# Editing a minibinder against Mobilization protein

Target, Mobilization protein from Bacteroidota: MRKDNANRNRIAAVRFTAAEFTAIEKRFKASTCRQMSQYLRACVLNKPITTLYRNASLDEYMLEIIRLRKELSALGNNFNQAVKKLHTLRQLPEFRDWITSTEAQRAELLEKIQTIERLMEKTAEKWLQ

Starting binder: MSKAEIIEKIADNLKELKELVDELVDILKKGIDDEEGIKKAKKVNKEINESIKEFNELVEELQ

Computed backbone of the complex, before any changes:
């Protein structure tokens, strides 16, 4: 008998309802674990579990996230400049032009967020079907 | 932290950021008549900067 090796010679049994097992099986199939027993052990022992969902879409996420970082930097700079000069700007006609430009940037931010959300949904549907 | 977990945190961070940006734009569109309004705009702008900083840190963890 090997004292320090992870020889799995103990069995514990548990019963699940049909709904519980369906939920477990769905989570297992979305992971990189090759066997249900491996998946269940990782869950019970709080071990890291990698999902296939992430691996399939990482490059798509990275492209959109990098583009969003550039837009956030521009938006943040515009807000910082406006807020820094708020006592002066709010009384000038130029302030209205700034608001209009900032609303366009906000609309582009929302569109990027929606693109990332659609990529997450597309990836989940592909792996779960 | 796994990359899937980082991406989920980024999505949560972006929802918060959208809400903060909406709030700041709303404050500025309604007009700022007093120092309390300016103070509120500055506070929301600070929260936006903190949220953008968190976004950048999460993106660096992906790379």
């Amino acid at each position: 008998m090997r004292k320090d090796n992870a020889n799995r010679n103990r069995i514990a049994a548990v019963r699940f309802t049909a709904a519980e097992f369906t939920a477990i099986e769905k989570r297992f199939k979305a992971s990189t674990c090759r066997q249900m027993s491996q998946y269940l052990r990782a869950c019970v022992l709080n071990k890291p579990i990698t999902t296939l969902y992430r691996n399939a879409s990482l490059d798509e996420y990275m492209l959109e996230i990098i583009r969003l970082r550039k837009e956030l930097s521009a938006l943040g700079n515009n807000f910082n400049q406006a807020v820094k000069k708020l006592h002066t700007l709010r009384q000038l006609p130029e302030f209205r032009d700034w608001i209009t430009s900032t609303e366009a940037q906000r609309a582009e931010l929302l569109e990027k967020i929606q693109t990332i959300e659609r990529l997450m949904e597309k990836t989940a549907e592909k792996w779960l079907q | 932290m796994s990359k899937a977990e980082i991406i989920e945190k980024i999505a949560d961070n972006l929802k918060e950021l959208k809400e903060l940006v909406d709030e700041l734009v709303d404050i500025l569109k309604k007009g700022i008549d007093d120092e309390e309004g300016i103070k509120k705009a500055k506070k929301v702008n600070k929260e936006i900067n903190e949220s953008i900083k968190e976004f950048n840190e999460l993106v660096e963890e992906l790379q």

All structures and binding outcomes here are computed, not measured.

## Trial 1: D22N

Is D22N bad news for predicted binding?

Prediction: No, binding rises. In helix 1, binder Asn22 replaces a salt bridge to target Arg106 with a hydrogen bond. The benefit may arise elsewhere, as binder Glu60 gains a salt bridge to target Arg69. This variant becomes the template, the best design so far and the basis for further edits.

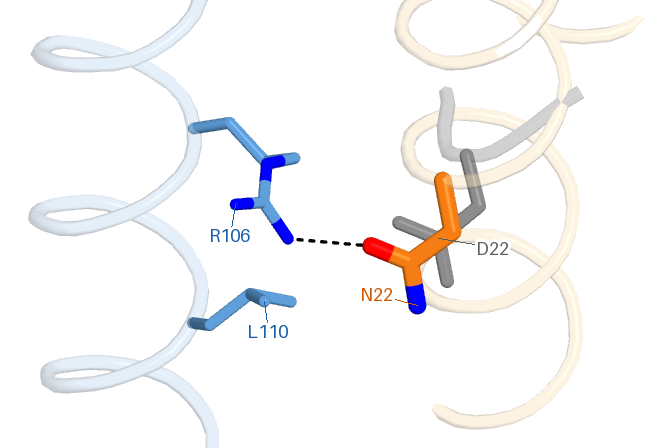
D22N, with the old side chain gray, the new one orange, and target Arg106 and Leu110 blue. Only one of the repeated predictions is pictured each time, with dashes for its possible hydrogen bonds; the text follows the consensus of the predictions, so the two can differ.

## Trial 2: D26E/N45D/Q63S

Is modelled binding preserved, improved or reduced following D26E/N45D/Q63S?

Prediction: Greatly reduced, with no reliable placement of the binder. Its positions 26 and 63 make little or no contact in the template, whereas Asn45 in helix 2 hydrogen-bonds to target Asn80 and rests against Phe79 and Val83. A charge beside those hydrophobic residues is a plausible cause.

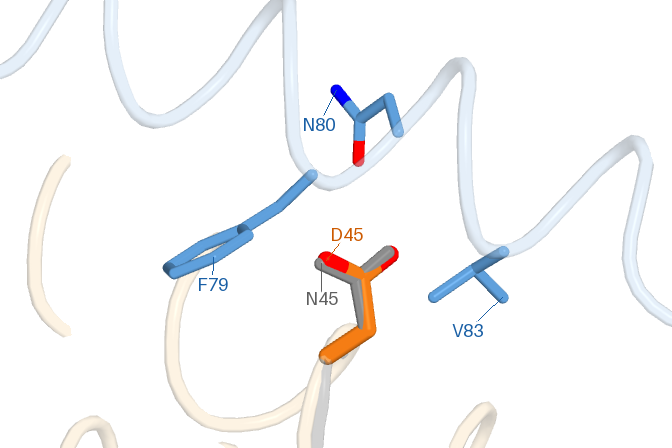
N45D laid onto the template's pose, beside target Phe79, Asn80 and Val83.

## Trial 3: I7L/I10V/N22E

Does I7L/I10V/N22E bring stronger computed binding than the template's?

Prediction: No, binding weakens. Binder residue 7 trades target Met120 and Trp127 for Leu58, while binder Val10 picks up Met120. Binder Glu22 meets target Leu110 but lacks the hydrogen bond to Arg106. These helix 1 effects cannot be separated.

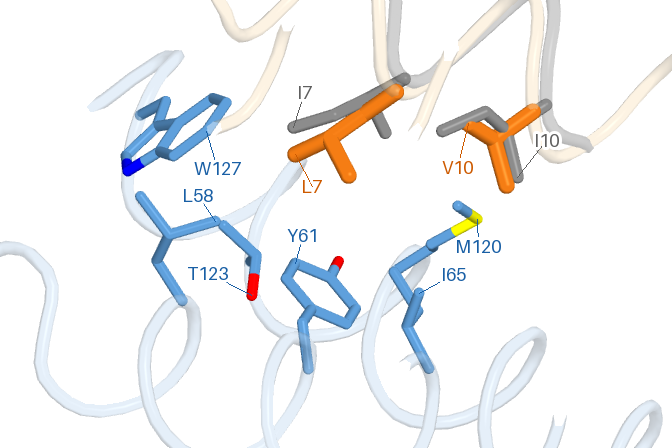
I7L/I10V among target Leu58, Tyr61, Met120 and Trp127.

## Trial 4: N49Q

Which is expected to bind more strongly, N49Q or the template?

Prediction: The variant. In helix 2, binder Gln49 keeps the hydrogen bond to target Asn80, adds one to the Gly76 backbone, and nestles against both. An extra methylene apparently gives the amide useful reach. The edit is kept.

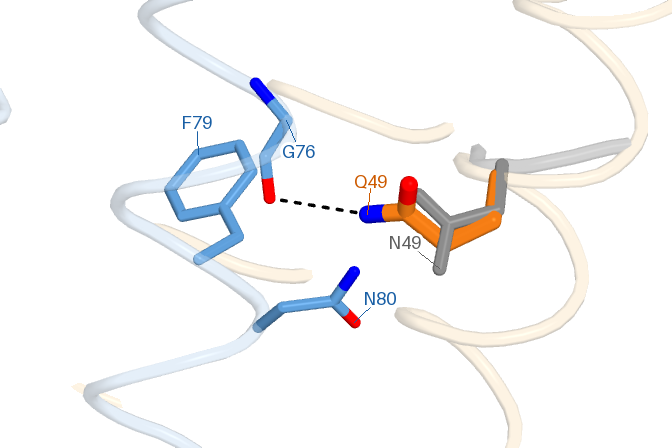
N49Q beside target Gly76, Phe79 and Asn80.

## Trial 5: F55W

Is F55W best tagged better, worse or a tie?

Prediction: Far worse. In helix 2, binder Trp55 retains target Ile65, Leu68 and Leu72 but loses Arg69, and binder Leu14 parts from Leu68. The larger ring may disturb packing across both helices.

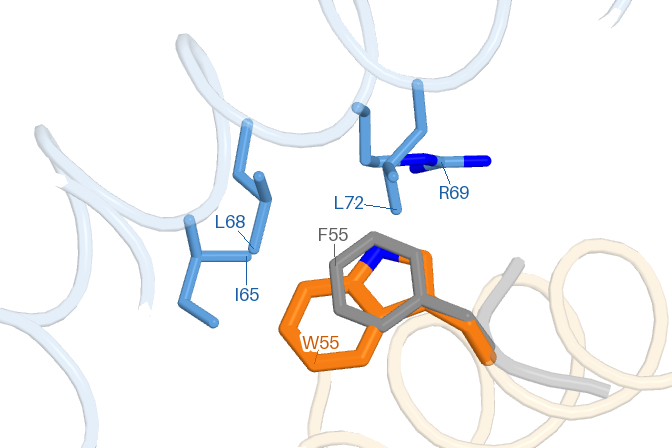
F55W against target Ile65, Leu68, Arg69 and Leu72.

## Trial 6: L62V

Does L62V leave predicted binding intact?

Prediction: No, it impairs binding. At the end of helix 2, binder Leu62 touches target Tyr61 and Met62. Valine keeps only Met62, probably because it is too short to span both.

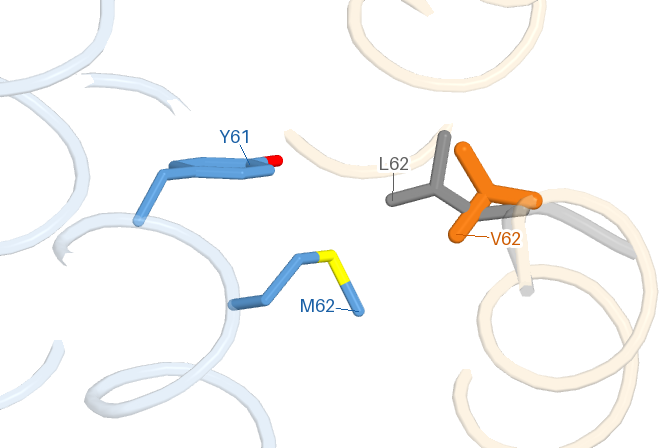
L62V beside target Tyr61 and Met62.

## Trial 7: V25F/D34P/Q63L

Does V25F/D34P/Q63L spell trouble for modelled binding?

Prediction: No, binding improves. In helix 1, binder Phe25 keeps target Phe79 and Arg106 and extends to Thr102 and Glu103. The binder's terminal Leu63 adds target Ile66, while its Pro34 makes no lasting contact. Broader hydrophobic coverage may explain the gain, though no edit is isolated. All three join the template.

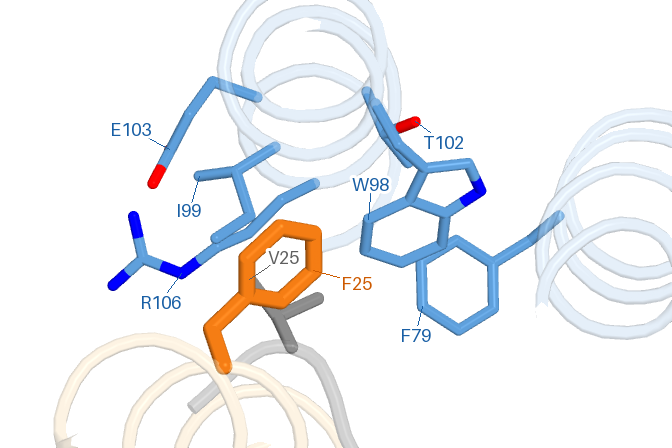
V25F among target Phe79, Thr102, Glu103 and Arg106.

## Trial 8: E60D

Does E60D preserve, improve or reduce computed binding?

Prediction: Binding is preserved. Binder Asp60 in helix 2 still forms the salt bridge to target Arg69, suggesting that either acid can reach. The template keeps Glu60.

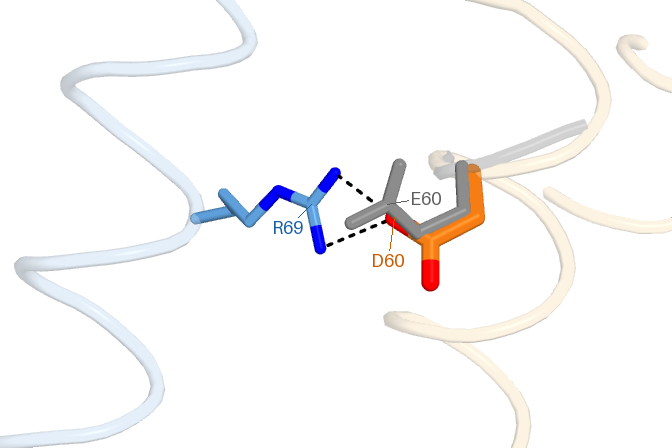
E60D beside target Arg69.

## Trial 9: F25Y/I38V/N56D

Is F25Y/I38V/N56D expected to strengthen binding?

Prediction: No, binding weakens sharply. Binder Tyr25 hydrogen-bonds to target Thr102 but loses Glu103, and the smaller binder Val38 loses target Phe95. Binder Asp56 gains a salt bridge to target Arg69 but drops the hydrogen bond to Ser73. The new polar contacts seemingly cannot offset the losses.

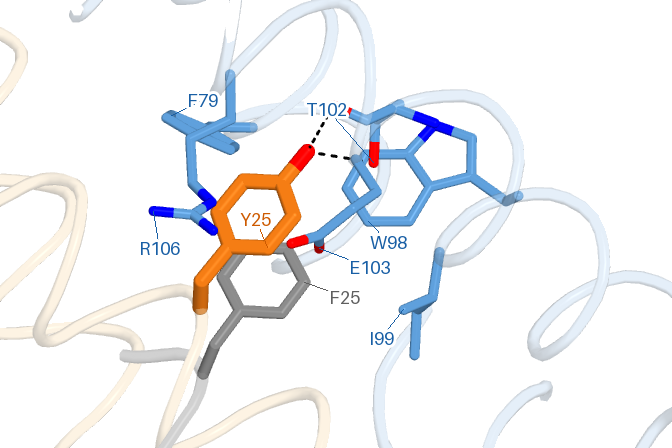
F25Y among target Phe79, Thr102, Glu103 and Arg106.

## Trial 10: L28F/I38Y/L62Y

Which ranks higher for predicted binding, L28F/I38Y/L62Y or the template?

Prediction: The template, by far. Binder Phe28 reaches additional target residues, including Ala82 and Phe95. However, binder Tyr38 leaves target Leu86 and Phe95 for Val83 and His87, and binder Tyr62 loses target Trp127. The binder shifts position, suggesting that the rings together are too bulky.

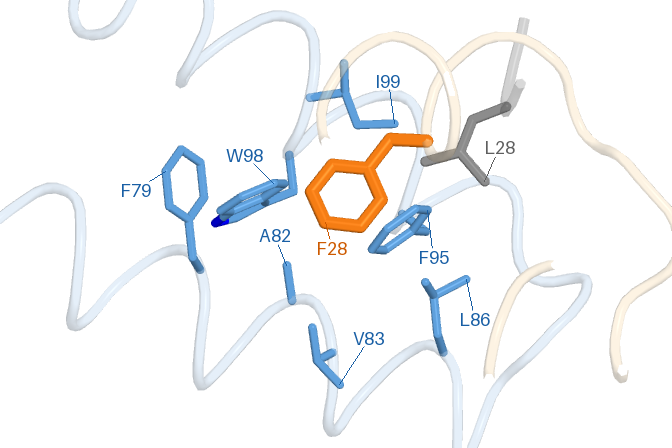
L28F among target Ala82, Leu86, Phe95, Trp98 and Ile99.

## Trial 11: I32T

Better, worse or tie: which describes I32T?

Prediction: Tie. Neither isoleucine nor threonine at this binder loop position steadily touches the target, which probably explains the tolerance. The template is unchanged.

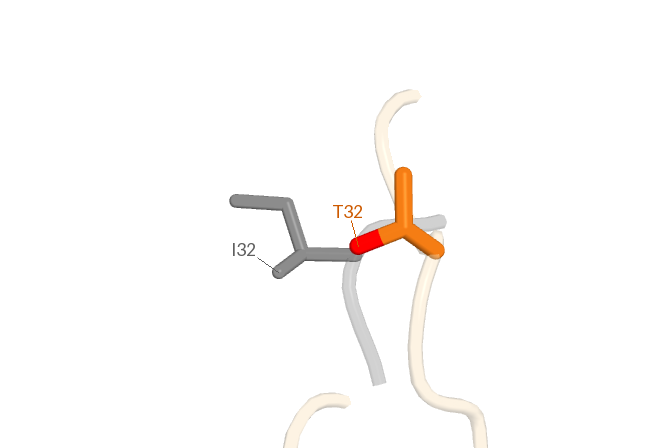
I32T, with no target residue near enough to draw.

## Trial 12: L14N/L17V/L62V

Does modelled binding survive L14N/L17V/L62V intact?

Prediction: No, it is severely impaired. In helix 1, binder Asn14 hydrogen-bonds to the backbone of target Ile113, but placing an amide against hydrophobic Ile113 and Ile116 is probably costly. Binder Val17 retains Ile113. Binder Val62, already unfavorable alone, loses target Trp127.

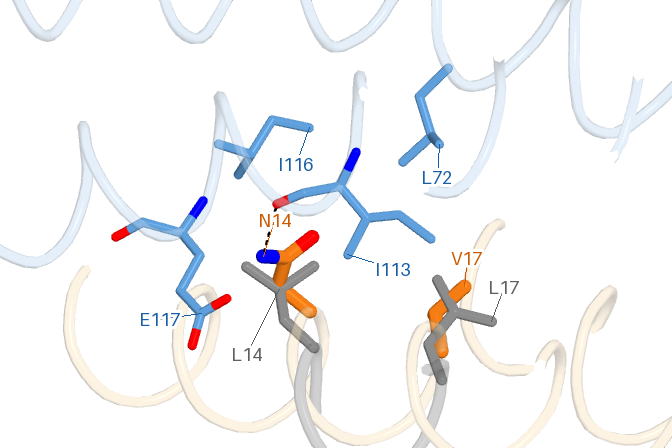
L14N/L17V near target Leu72, Ile113, Ile116 and Glu117.

## Trial 13: K18H/N22R/F25Q

Is K18H/N22R/F25Q bad news for computed binding?

Prediction: Yes, binding suffers greatly. Binder His18 makes a hydrogen bond to target Glu117 where lysine makes a salt bridge. Binder Arg22 has no stable partner, perhaps repelled by target Arg106, and binder Gln25 keeps only Arg106 from the ring's contacts. Any of these helix 1 losses could contribute.

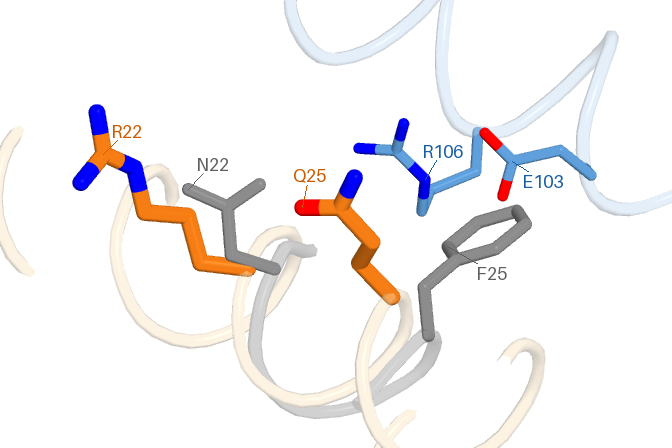
N22R/F25Q near target Glu103 and Arg106, with the old binder laid onto the new pose.

## Trial 14: A11G/I32T/G37K

Following A11G/I32T/G37K, is predicted binding preserved, improved or reduced?

Prediction: Improved. In helix 2, binder Lys37 lies against target Leu92 and Phe95, presumably using the hydrocarbon stretch that glycine lacks. Binder Thr32 only grazes Leu92, and binder Gly11 has no steady partner. Binder Leu24 and Phe25 also gain target Trp98. The added packing may help, but the credit belongs to the set, which enters the template.

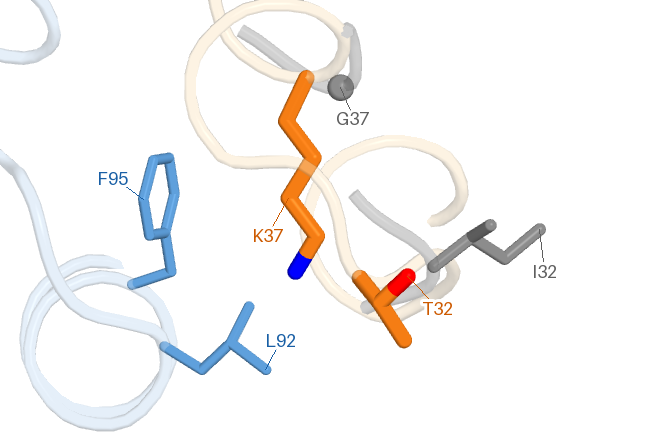
I32T/G37K beside target Leu92 and Phe95.

## Trial 15: I7F/L14Y/N56E

Does I7F/L14Y/N56E yield stronger modelled binding?

Prediction: No, binding is much weaker, and no trustworthy complex emerges. In the template, binder Ile7 meets target Thr123, Ala124 and Trp127, and binder Leu14 meets target Ile113, Ile116 and Glu117. Rings may overcrowd these sites, while binder Glu56 may forfeit asparagine's hydrogen bond to target Ser73.

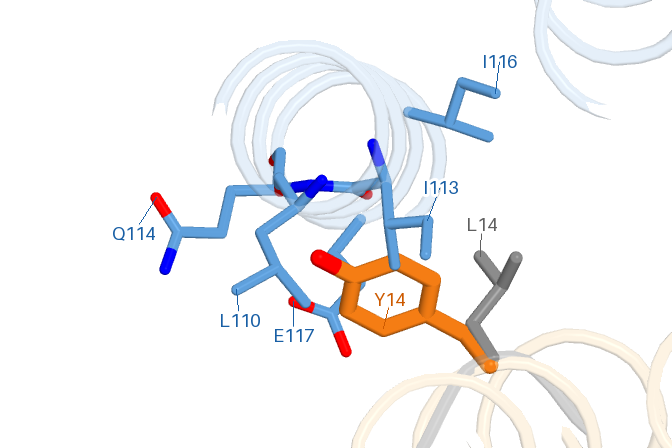
L14Y laid onto the template's pose, near target Ile113, Ile116 and Glu117.

## Trial 16: N45F

Between N45F and the template, which is expected to bind more strongly?

Prediction: The template, by a wide margin, and the variant cannot be placed reliably. Binder Asn45 hydrogen-bonds to target Asn80 and touches Val83. Phenylalanine cannot supply that bond and may not fit.

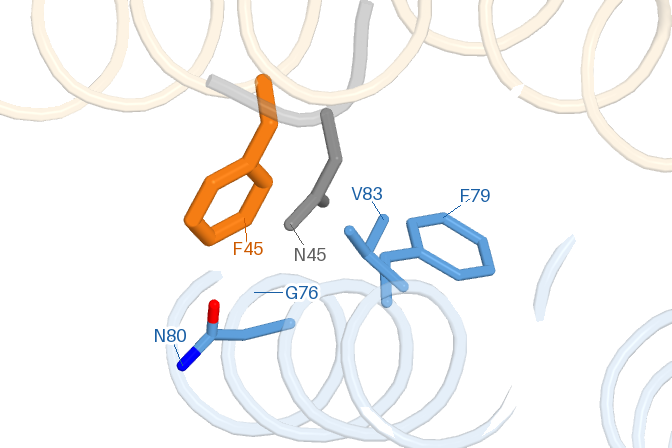
N45F near target Gly76, Phe79, Asn80 and Val83.

## Trial 17: F25L/K29G/L63P

Which tag fits F25L/K29G/L63P: better, worse or tie?

Prediction: Much worse. Binder Leu25 keeps target Arg106 but loses Phe79, Trp98, Ile99 and Thr102. Binder Gly29 also loses Ile99, and binder Pro63 trades target Met62 and Ile66 for Trp127. Reduced hydrophobic coverage is a likely cause, and the template stands.

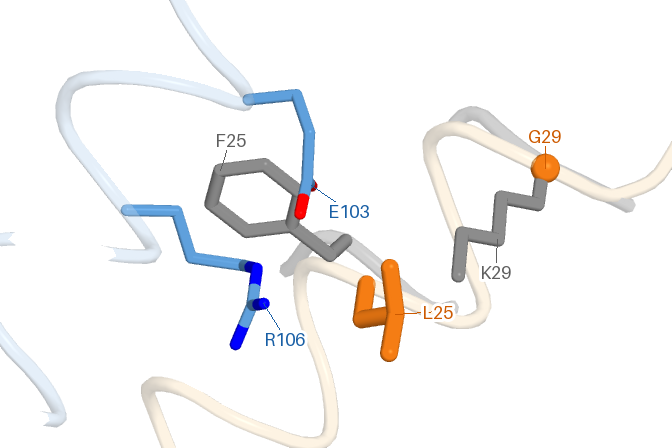
F25L/K29G near target Glu103 and Arg106, with the old binder laid onto the new pose.

## Which design comes out best?

The trial 14 design, carrying A11G/D22N/V25F/I32T/D34P/G37K/N49Q/Q63L, is predicted to bind far better than the start, with a confidently modelled interface.

Final binder: MSKAEIIEKIGDNLKELKELVNELFDILKKGTDPEEKIKKAKKVNKEIQESIKEFNELVEELL

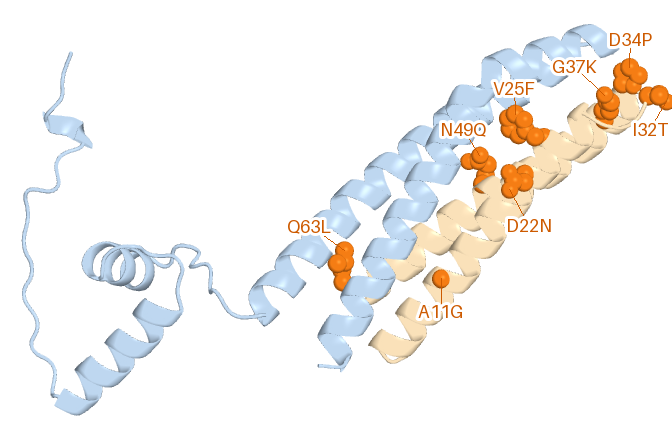
The final complex, with the target pale blue, the binder pale orange and side chains changed from the start as orange spheres.

## What does this target want from a binder?

The predictions favor a long hydrophobic face with well-matched side chain sizes. That means aliphatic residues at binder positions 7, 14, 28, 38 and 63, Phe25 against target Phe79 and Trp98, and binder Lys37 reaching target Leu92 and Phe95. These preferences come from combined edits. Single edits support binder Phe55 over tryptophan and Leu62 over valine.

Among polar contacts, they favor neutral amides: binder Asn22 for target Arg106, and binder Asn45 and Gln49 around target Asn80 and Gly76. The best design also pairs binder Lys18 with target Glu117, and an acid at binder position 60 with target Arg69.

The predictions argue against phenylalanine at binder position 45 and, less directly, against a charge there, several added rings at once, a polar residue at 14, or replacing Phe25.